Engineer: The target is a DUF3168 domain-containing protein from Alphaproteobacteria, and the site is a helix near its N-terminus with the surrounding loops. The binder is a nanobody, numbered sequentially rather than by an antibody scheme.

Target: MSAGWELQKAVYDALSVPGVLAAPVYDDVPQGAAMPYVAIGDSTIALAGSKTDDGEDHSLTLHVWSQYAGRRETKELLGQIKAALHGRPLVLSGHALVRLRFDFASDFADVDEQTRHGVIRFAALTNPD

Starting binder: QVQLVETGGGLVQAGGSLRLSCAASGNSISGYNVGWYRQAPGKQRELVAAIFSNGGTKYADSVQGRFTISRDNAKNAVYLQMNSLTPEDTAVYFCNALPGLGSPDRYGEDYWGQGTQVTVSS

Computed backbone of the complex, before any changes:
Amino acid sequence: MSAGWELQKAVYDALSVPGVLAAPVYDDVPQGAAMPYVAIGDSTIALAGSKTDDGEDHSLTLHVWSQYAGRRETKELLGQIKAALHGRPLVLSGHALVRLRFDFASDFADVDEQTRHGVIRFAALTNPD
Amino acid sequence: QVQLVETGGGLVQAGGSLRLSCAASGNSISGYNVGWYRQAPGKQRELVAAIFSNGGTKYADSVQGRFTISRDNAKNAVYLQMNSLTPEDTAVYFCNALPGLGSPDRYGEDYWGQGTQVTVSS
């Protein structure tokens, strides 16, 4: 299995543990999903730029969607995602996760002003087992 | 459908050990992420340990190094070995099974057992 798919499964599994997030997490958001929720967004994968083996650099983005007034719910969910993933030794079948690091997070009101959107990105390095 | 039954609870002195079992029936839990949770009187239920379908594990900070979660898919069961118990570990312990992302039941409901009491005397 590709490192990208194994990383996505491991991230979903880590975030979906009951009690980790105050919202459900999806990789394929159901039509009409109630807010708040967390969506695993697109990732990019490139060959690791510094070495002679088959390592891969991943950029993984997650999204928080909320409709409650104020910034608290979105900021708390972003913090929970960061706490659950940053530096965590997730297991990927057939691959080694060398590192998983928080890159940045940001939150803003969406164009309809009733919806708040949070974005959080992680950088990961994987090697083949 | 999955049904979960916890066993192995009981009364133990501080410093002692217990091994909890979560036996599943109805369907295989090999594609499920399974967790142990505990709830002490007057407190919210909290995660103790989880084991993912790929063998990855997660532990609460308060139990790291003392508790070990494991799974045996041939027996359709998950275990929690609890060592160096303290009175603060006293709680009802619950098993939870949730489909992993690779499961055809993904986003399906999780399943909970009825719980088993663990009491650690000082």
């Amino acid at each position: 299995m590709s490192a990208g798919w194994e990383l996505q499964k491991a991230v979903y599994d880590a975030l979906s543990v009951p009690g980790v997030l105050a919202a459900p997490v999806y990789d394929d958001v159901p039509q009409g999903a109630a807010m708040p929720y967390v969506a695993i967004g697109d990732s990019t994968i490139a060959l690791a730029g510094s070495k002679t083996d088959d390592g891969e650099d991943h950029s993984l983005t997650l999204h928080v969607w909320s409709q409650y007034a104020g910034r608290r719910e979105t900021k708390e969910l972003l913090g929970q995602i960061k706490a659950a993933l940053h530096g965590r030794p997730l297991v990927l079948s057939g691959h080694a996760l060398v590192r998983l690091r928080f890159d940045f997070a940001s939150d803003f009101a969406d164009v309809d002003e009733q919806t708040r959107h949070g974005v959080i990105r992680f950088a990961a390095l994987t090697n083949p087992d | 459908q999955v049904q979960l039954v916890e066993t192995g609870g009981g009364l133990v002195q501080a410093g002692g050990s217990l091994r909890l079992s979560c036996a599943a029936s109805g369907n295989s839990i090999s594609g499920y992420n399974v967790g142990w949770y505990r709830q002490a009187p007057g407190k919210q239920r909290e995660l103790v340990a989880a084991i993912f379908s790929n063998g990855g594990t997660k532990y609460a900070d308060s139990v790291q190094g003392r508790f070990t979660i494991s799974r045996d898919n041939a027996k359709n069961a998950v275990y929690l070995q609890m060592n160096s118990l303290t009175p603060e570990d006293t709680a009802v312990y619950f098993c939870n099974a949730l489909p992993g992302l690779g499961s055809p039941d993904r986003y399906g409901e999780d399943y909970w057992g009825q719980g088993t009491q663990v009491t650690v005397s000082s």

Analyst: All structures here, and all verdicts on binding, are computed rather than measured. Each round is compared with the parent, the best design so far, and only improvements carry forward.

Engineer: Does G56->T in CDR2 weaken the interaction with the target?

Analyst: Yes, the predicted interaction is far weaker. G56 only grazes target V91, and the threonine variant has no reliable docked position. The loop may need glycine's flexibility or small size.

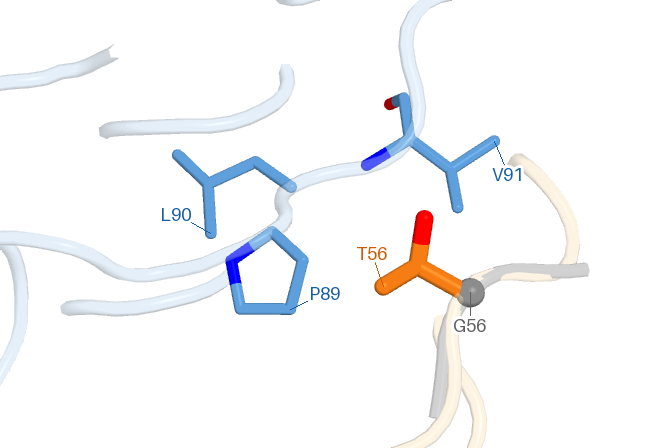
G56->T overlaid on the parent's pose, with the old residue gray, the new one orange, and target P89, L90 and V91 blue. Here and below, any dashes link polar atoms that lie close in one sampled model; the text goes by what most predictions agree on, which may be fewer bonds.

Engineer: Should D110->Q in CDR3 be considered a gain-of-binding variant?

Analyst: Yes, it shows a large predicted gain and becomes the parent. Either residue merely brushes target P18, and binder Y107 loses one hydrogen bond to target D27, so the contacts don't explain it. Shedding a negative charge might suit a site containing several aspartates.

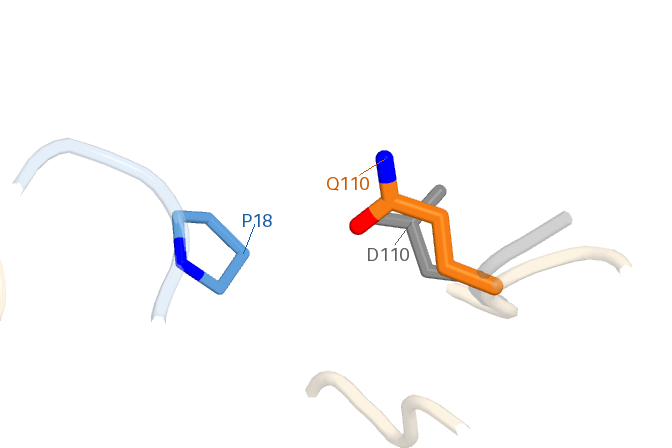
D110->Q beside target P18.

Engineer: If the binder carried Y107->F in CDR3, would binding get stronger?

Analyst: No, it is predicted to weaken sharply. Y107 lies against target Y12 and Y26 and hydrogen-bonds to the backbone of target D27 and D28. Phenylalanine gives no convincing complex, suggesting that the missing hydroxyl is an anchor.

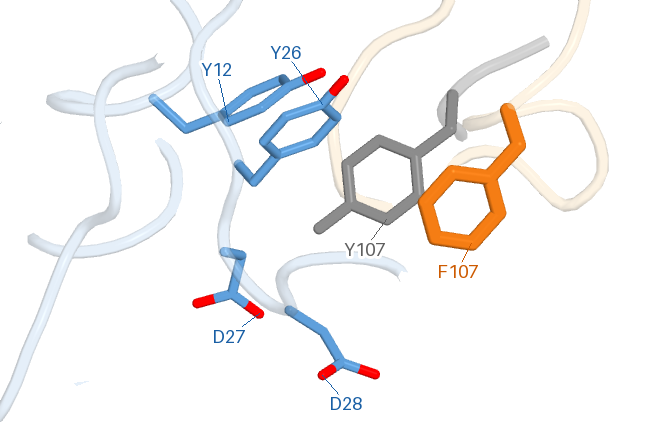
Y107->F overlaid on the parent's pose, with target Y12, Y26, D27 and D28.

Engineer: Is N33->P in CDR1 a gain or a loss, in your view?

Analyst: A large loss, as modelled. N33 rests against target D13 and hydrogen-bonds to it, whereas the variant cannot be placed reliably. Proline cannot donate that bond and may also distort the backbone.

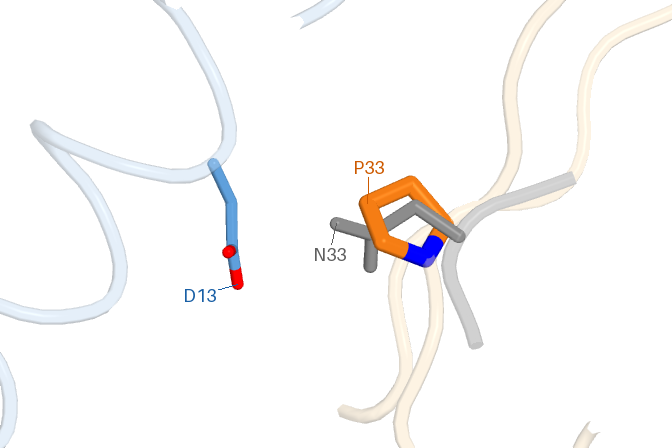
N33->P overlaid on the parent's pose, with target D13.

Engineer: Should I expect P99->V in CDR3 to leave binding intact, or change it?

Analyst: Expect a change, much for the worse. P99 hardly meets target Y12, yet valine leaves the binding geometry uncertain. Proline's rigid ring probably helps shape CDR3.

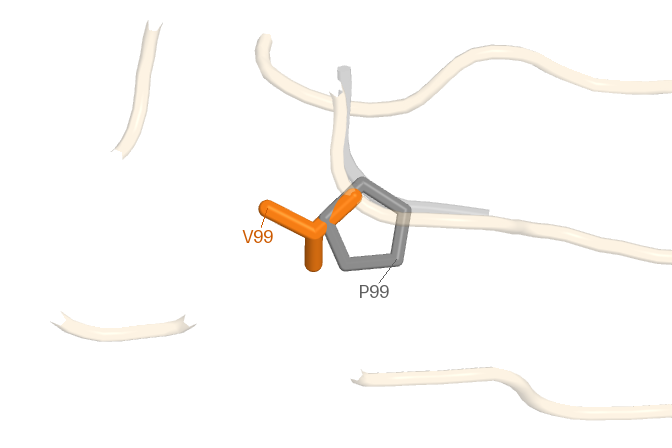
P99->V, with no target residue close enough to be drawn.

Engineer: True or false: F52->M in CDR2 with L101->W in CDR3 would boost affinity.

Analyst: False; predicted affinity drops steeply. F52 covers target D13, A14 and V17. L101 nestles among target W5, Q8, K9, Y12 and D27, its backbone hydrogen-bonding to target D13. The variant has no dependable fit. Tryptophan may be too bulky, but neither substitution can be blamed alone.

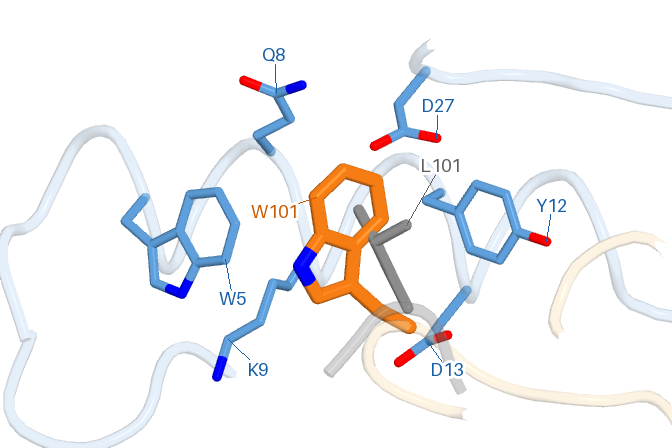
L101->W among target W5, Q8, K9, Y12, D13 and D27.

Engineer: Does N54->L in CDR2 weaken the interaction?

Analyst: Yes, greatly, by prediction. N54 touches target V91 and hydrogen-bonds to its backbone. Leucine is similar in size but lacks the amide, which may be why no credible complex emerges.

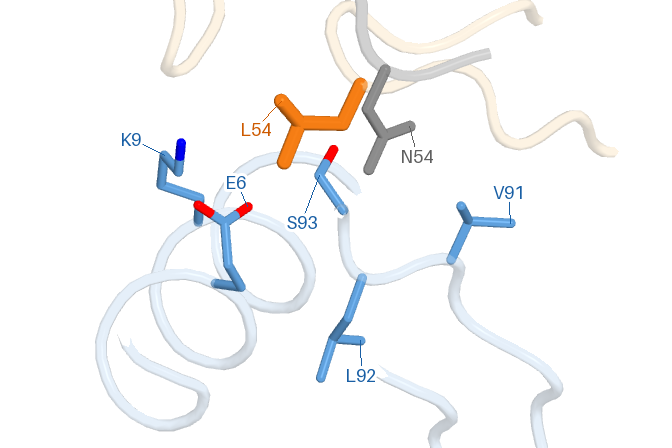
N54->L overlaid on the parent's pose, with target E6, K9, V91, L92 and S93.

Engineer: Should F52->V count as a gain-of-binding variant?

Analyst: No, it loses much of its predicted binding, and its placement is unresolved. Short, branched valine probably cannot span target D13, A14 and V17 as the ring does.

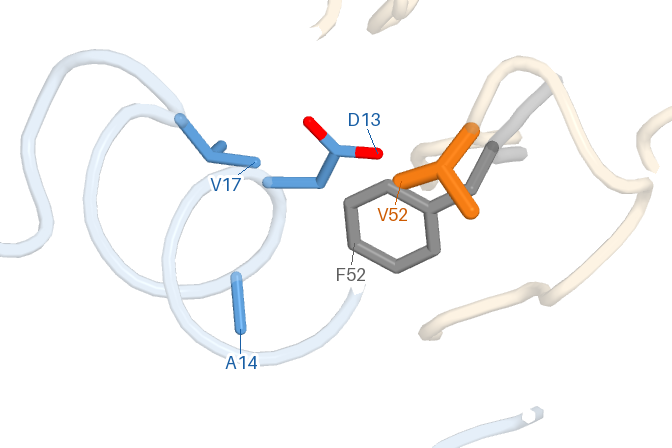
F52->V with target D13, A14 and V17.

Engineer: With F52->R, would binding get stronger?

Analyst: No, it is expected to weaken severely. Arginine could in principle pair with target D13, but no trustworthy arrangement appears. Target A14 and V17 seem to favor a broad, nonpolar partner.

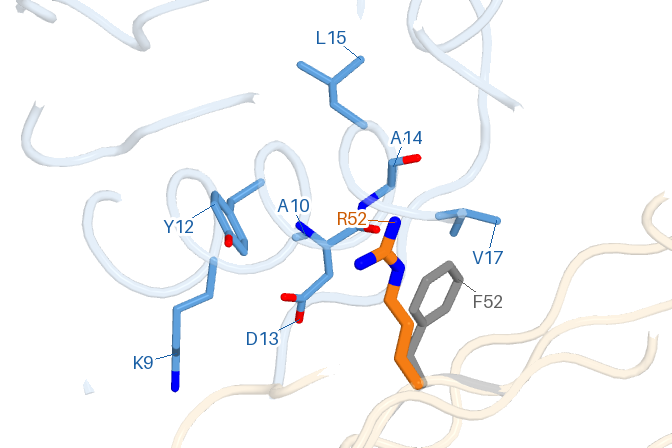
F52->R overlaid on the parent's pose, with target residues including D13, A14 and V17.

Engineer: Would you call P99->V with L101->F a gain or a loss?

Analyst: A heavy predicted loss. Leucine's fit against the target helix gives way to an uncertain complex. P99->V is already very damaging alone, so this round says little about phenylalanine.

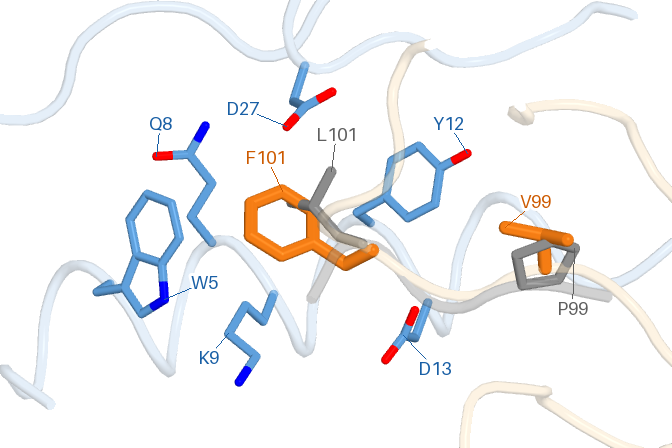
L101->F and P99->V with target W5, Q8, K9, Y12, D13 and D27.

Engineer: Should I expect N54->K with L101->R to preserve binding, or change it?

Analyst: Expect it to become far worse. The parent's contacts with target V91 and the helix have no reliable counterpart in the variant. Added positive charge near target K9 may be unfavorable, though the two effects cannot be separated.

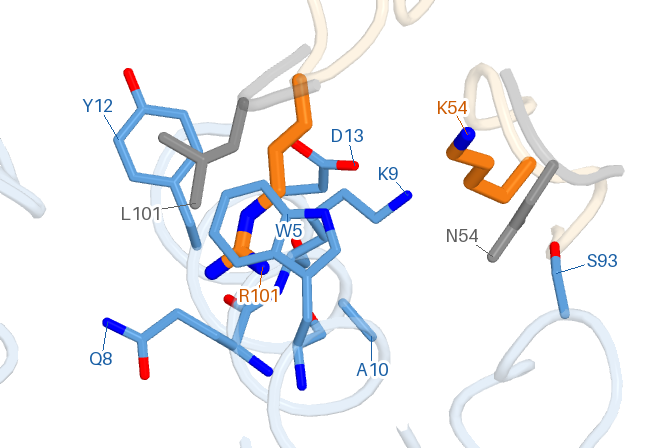
L101->R and N54->K overlaid on the parent's pose, with target residues including W5, K9, D13 and S93.

Engineer: True or false: N54->S would boost affinity.

Analyst: False; computed affinity falls a long way. Serine scarcely reaches target V91 and loses the bond to its backbone, while binder L101 loses its bond to target D13. Taken with leucine, this suggests position 54 needs both reach and polarity.

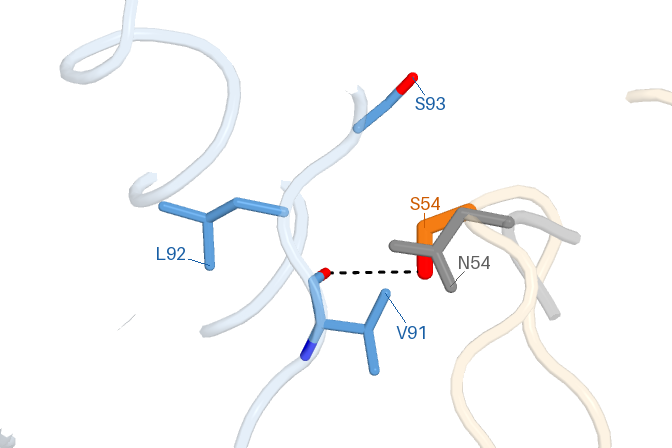
N54->S with target V91, L92 and S93.

Engineer: Does A50->V in CDR2 weaken the interaction?

Analyst: No, the modelled interaction tightens, and this becomes the parent. Alanine makes no lasting contact, whereas valine meets target V17. The added hydrophobic packing apparently outweighs losing the hydrogen bond from binder N33 to target D13.

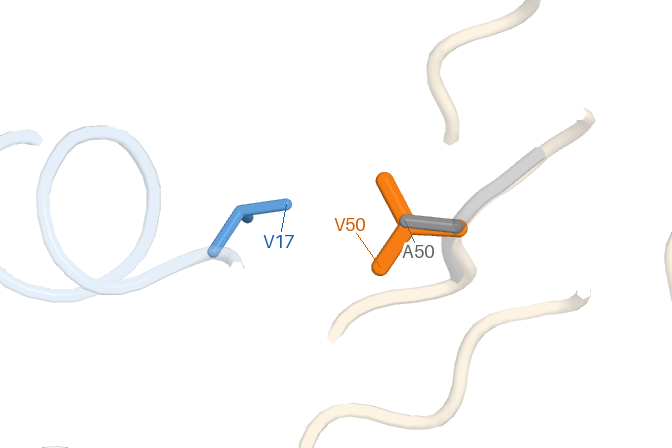
A50->V beside target V17.

Engineer: Should G100->S in CDR3 be considered a gain-of-binding variant?

Analyst: No, predicted binding is about level, so the parent stays. Both residues only skim target D13, and the hydroxyl seems to add nothing useful.

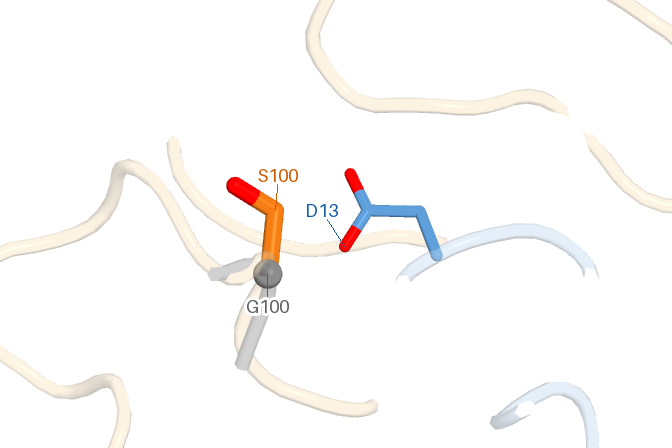
G100->S beside target D13.

Engineer: If the binder carried K58->Q in CDR2 and L98->V in CDR3, would binding get stronger?

Analyst: Yes, it is predicted to strengthen, and both enter the parent. K58, near the like-charged target R88 in the starting design, has no stable contact, while glutamine hydrogen-bonds to that arginine. Position 98 shifts its packing from target S16 to P18. Either substitution, or both, could be responsible.

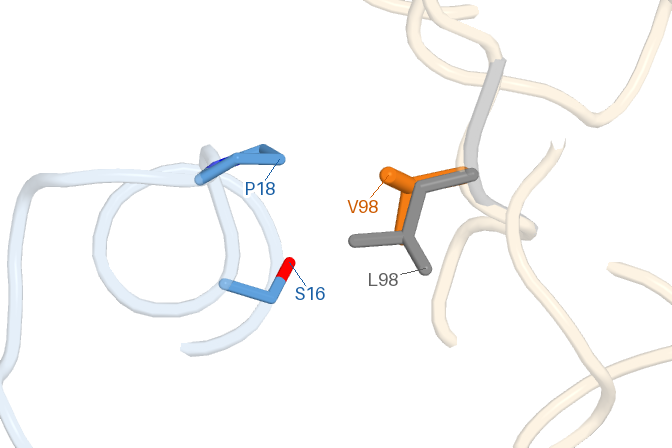
L98->V with target S16 and P18.

Engineer: Is G102->H in CDR3 a gain or a loss, as you see it?

Analyst: A loss, by prediction. Histidine, like glycine, makes only glancing contact with target K9, and binder N33 even regains its bond to target D13. The contacts don't account for the decline.

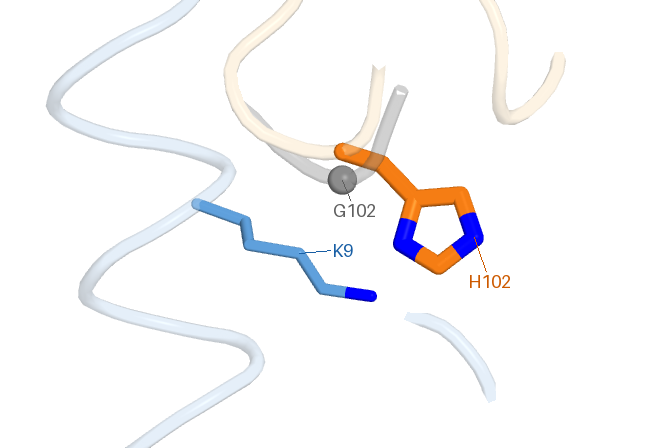
G102->H beside target K9.

Engineer: Should I expect G102->I to leave binding intact, or change it?

Analyst: Expect a change for the worse. Isoleucine settles against target K9, binder N33 bonds to target D13 again, and the backbone of binder R106 bonds to target Y12. Since both replacements lose despite added contacts, the loop may depend on glycine's backbone freedom.

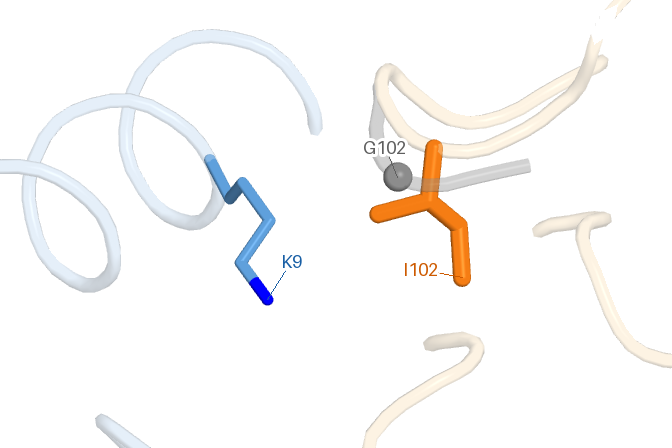
G102->I beside target K9.

Engineer: True or false: G100->Y with Q110->Y would boost affinity.

Analyst: False; predicted affinity falls sharply. Y110 goes beyond glutamine's faint contact, pressing against target P18 and hydrogen-bonding to the backbone of target S16, while Y100 still only skims target D13. That leaves the loss unexplained, although either ring might strain CDR3.

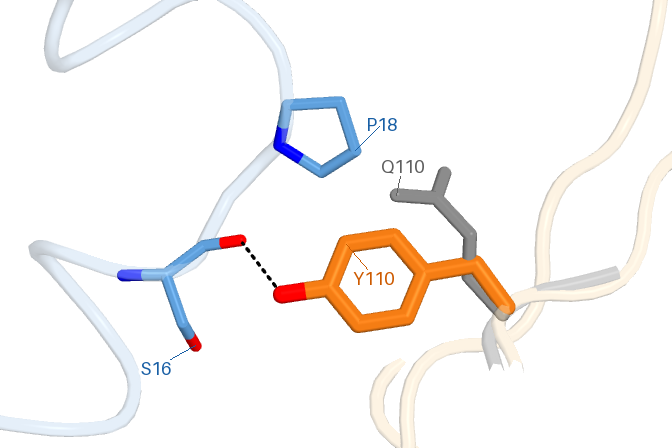
Q110->Y with target S16 and P18.

Engineer: Which design comes out best?

Analyst: The one carrying A50->V, K58->Q, L98->V and D110->Q. It is predicted to bind far better than the start, with a confidently modelled interface.

Final binder: QVQLVETGGGLVQAGGSLRLSCAASGNSISGYNVGWYRQAPGKQRELVAVIFSNGGTQYADSVQGRFTISRDNAKNAVYLQMNSLTPEDTAVYFCNAVPGLGSPDRYGEQYWGQGTQVTVSS

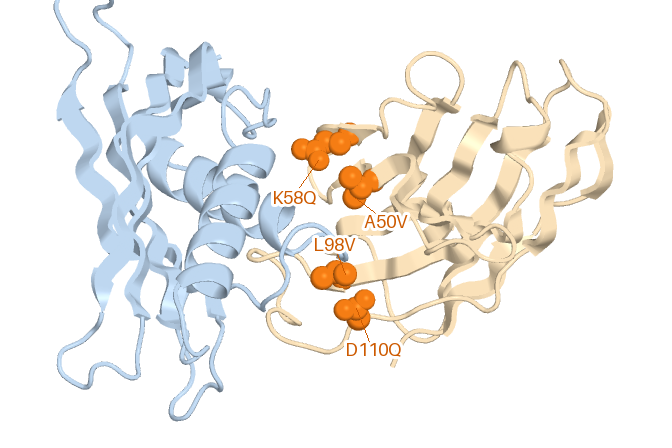
The final complex, with the target pale blue, the binder pale orange, and side chains that differ from the start as orange spheres.

Engineer: What does this target want from a binder?

Analyst: The predictions favor nonpolar cover for the helix and the loop after it. Binder L101 sits among target W5, K9 and Y12. Binder L47, V50 and the aromatic F52 gather on target V17, and binder Y37, V98 and W112 surround target P18.

They also favor polar side chains that reach the target's backbone: Y37 to target P18, N54 to target V91, and Y107 to target D28. Neutral glutamine is preferred to aspartate at 110 and appears to suit position 58, facing target R88, though that gain comes paired with V98.

They argue against valine or arginine at 52, leucine or serine at 54, proline at 33, and removing the Y107 hydroxyl. Larger residues at 101 fare badly, but appear only in paired substitutions. Binder G56, P99 and G102 are best kept, probably for loop shape, since a residue can matter while hardly touching the target.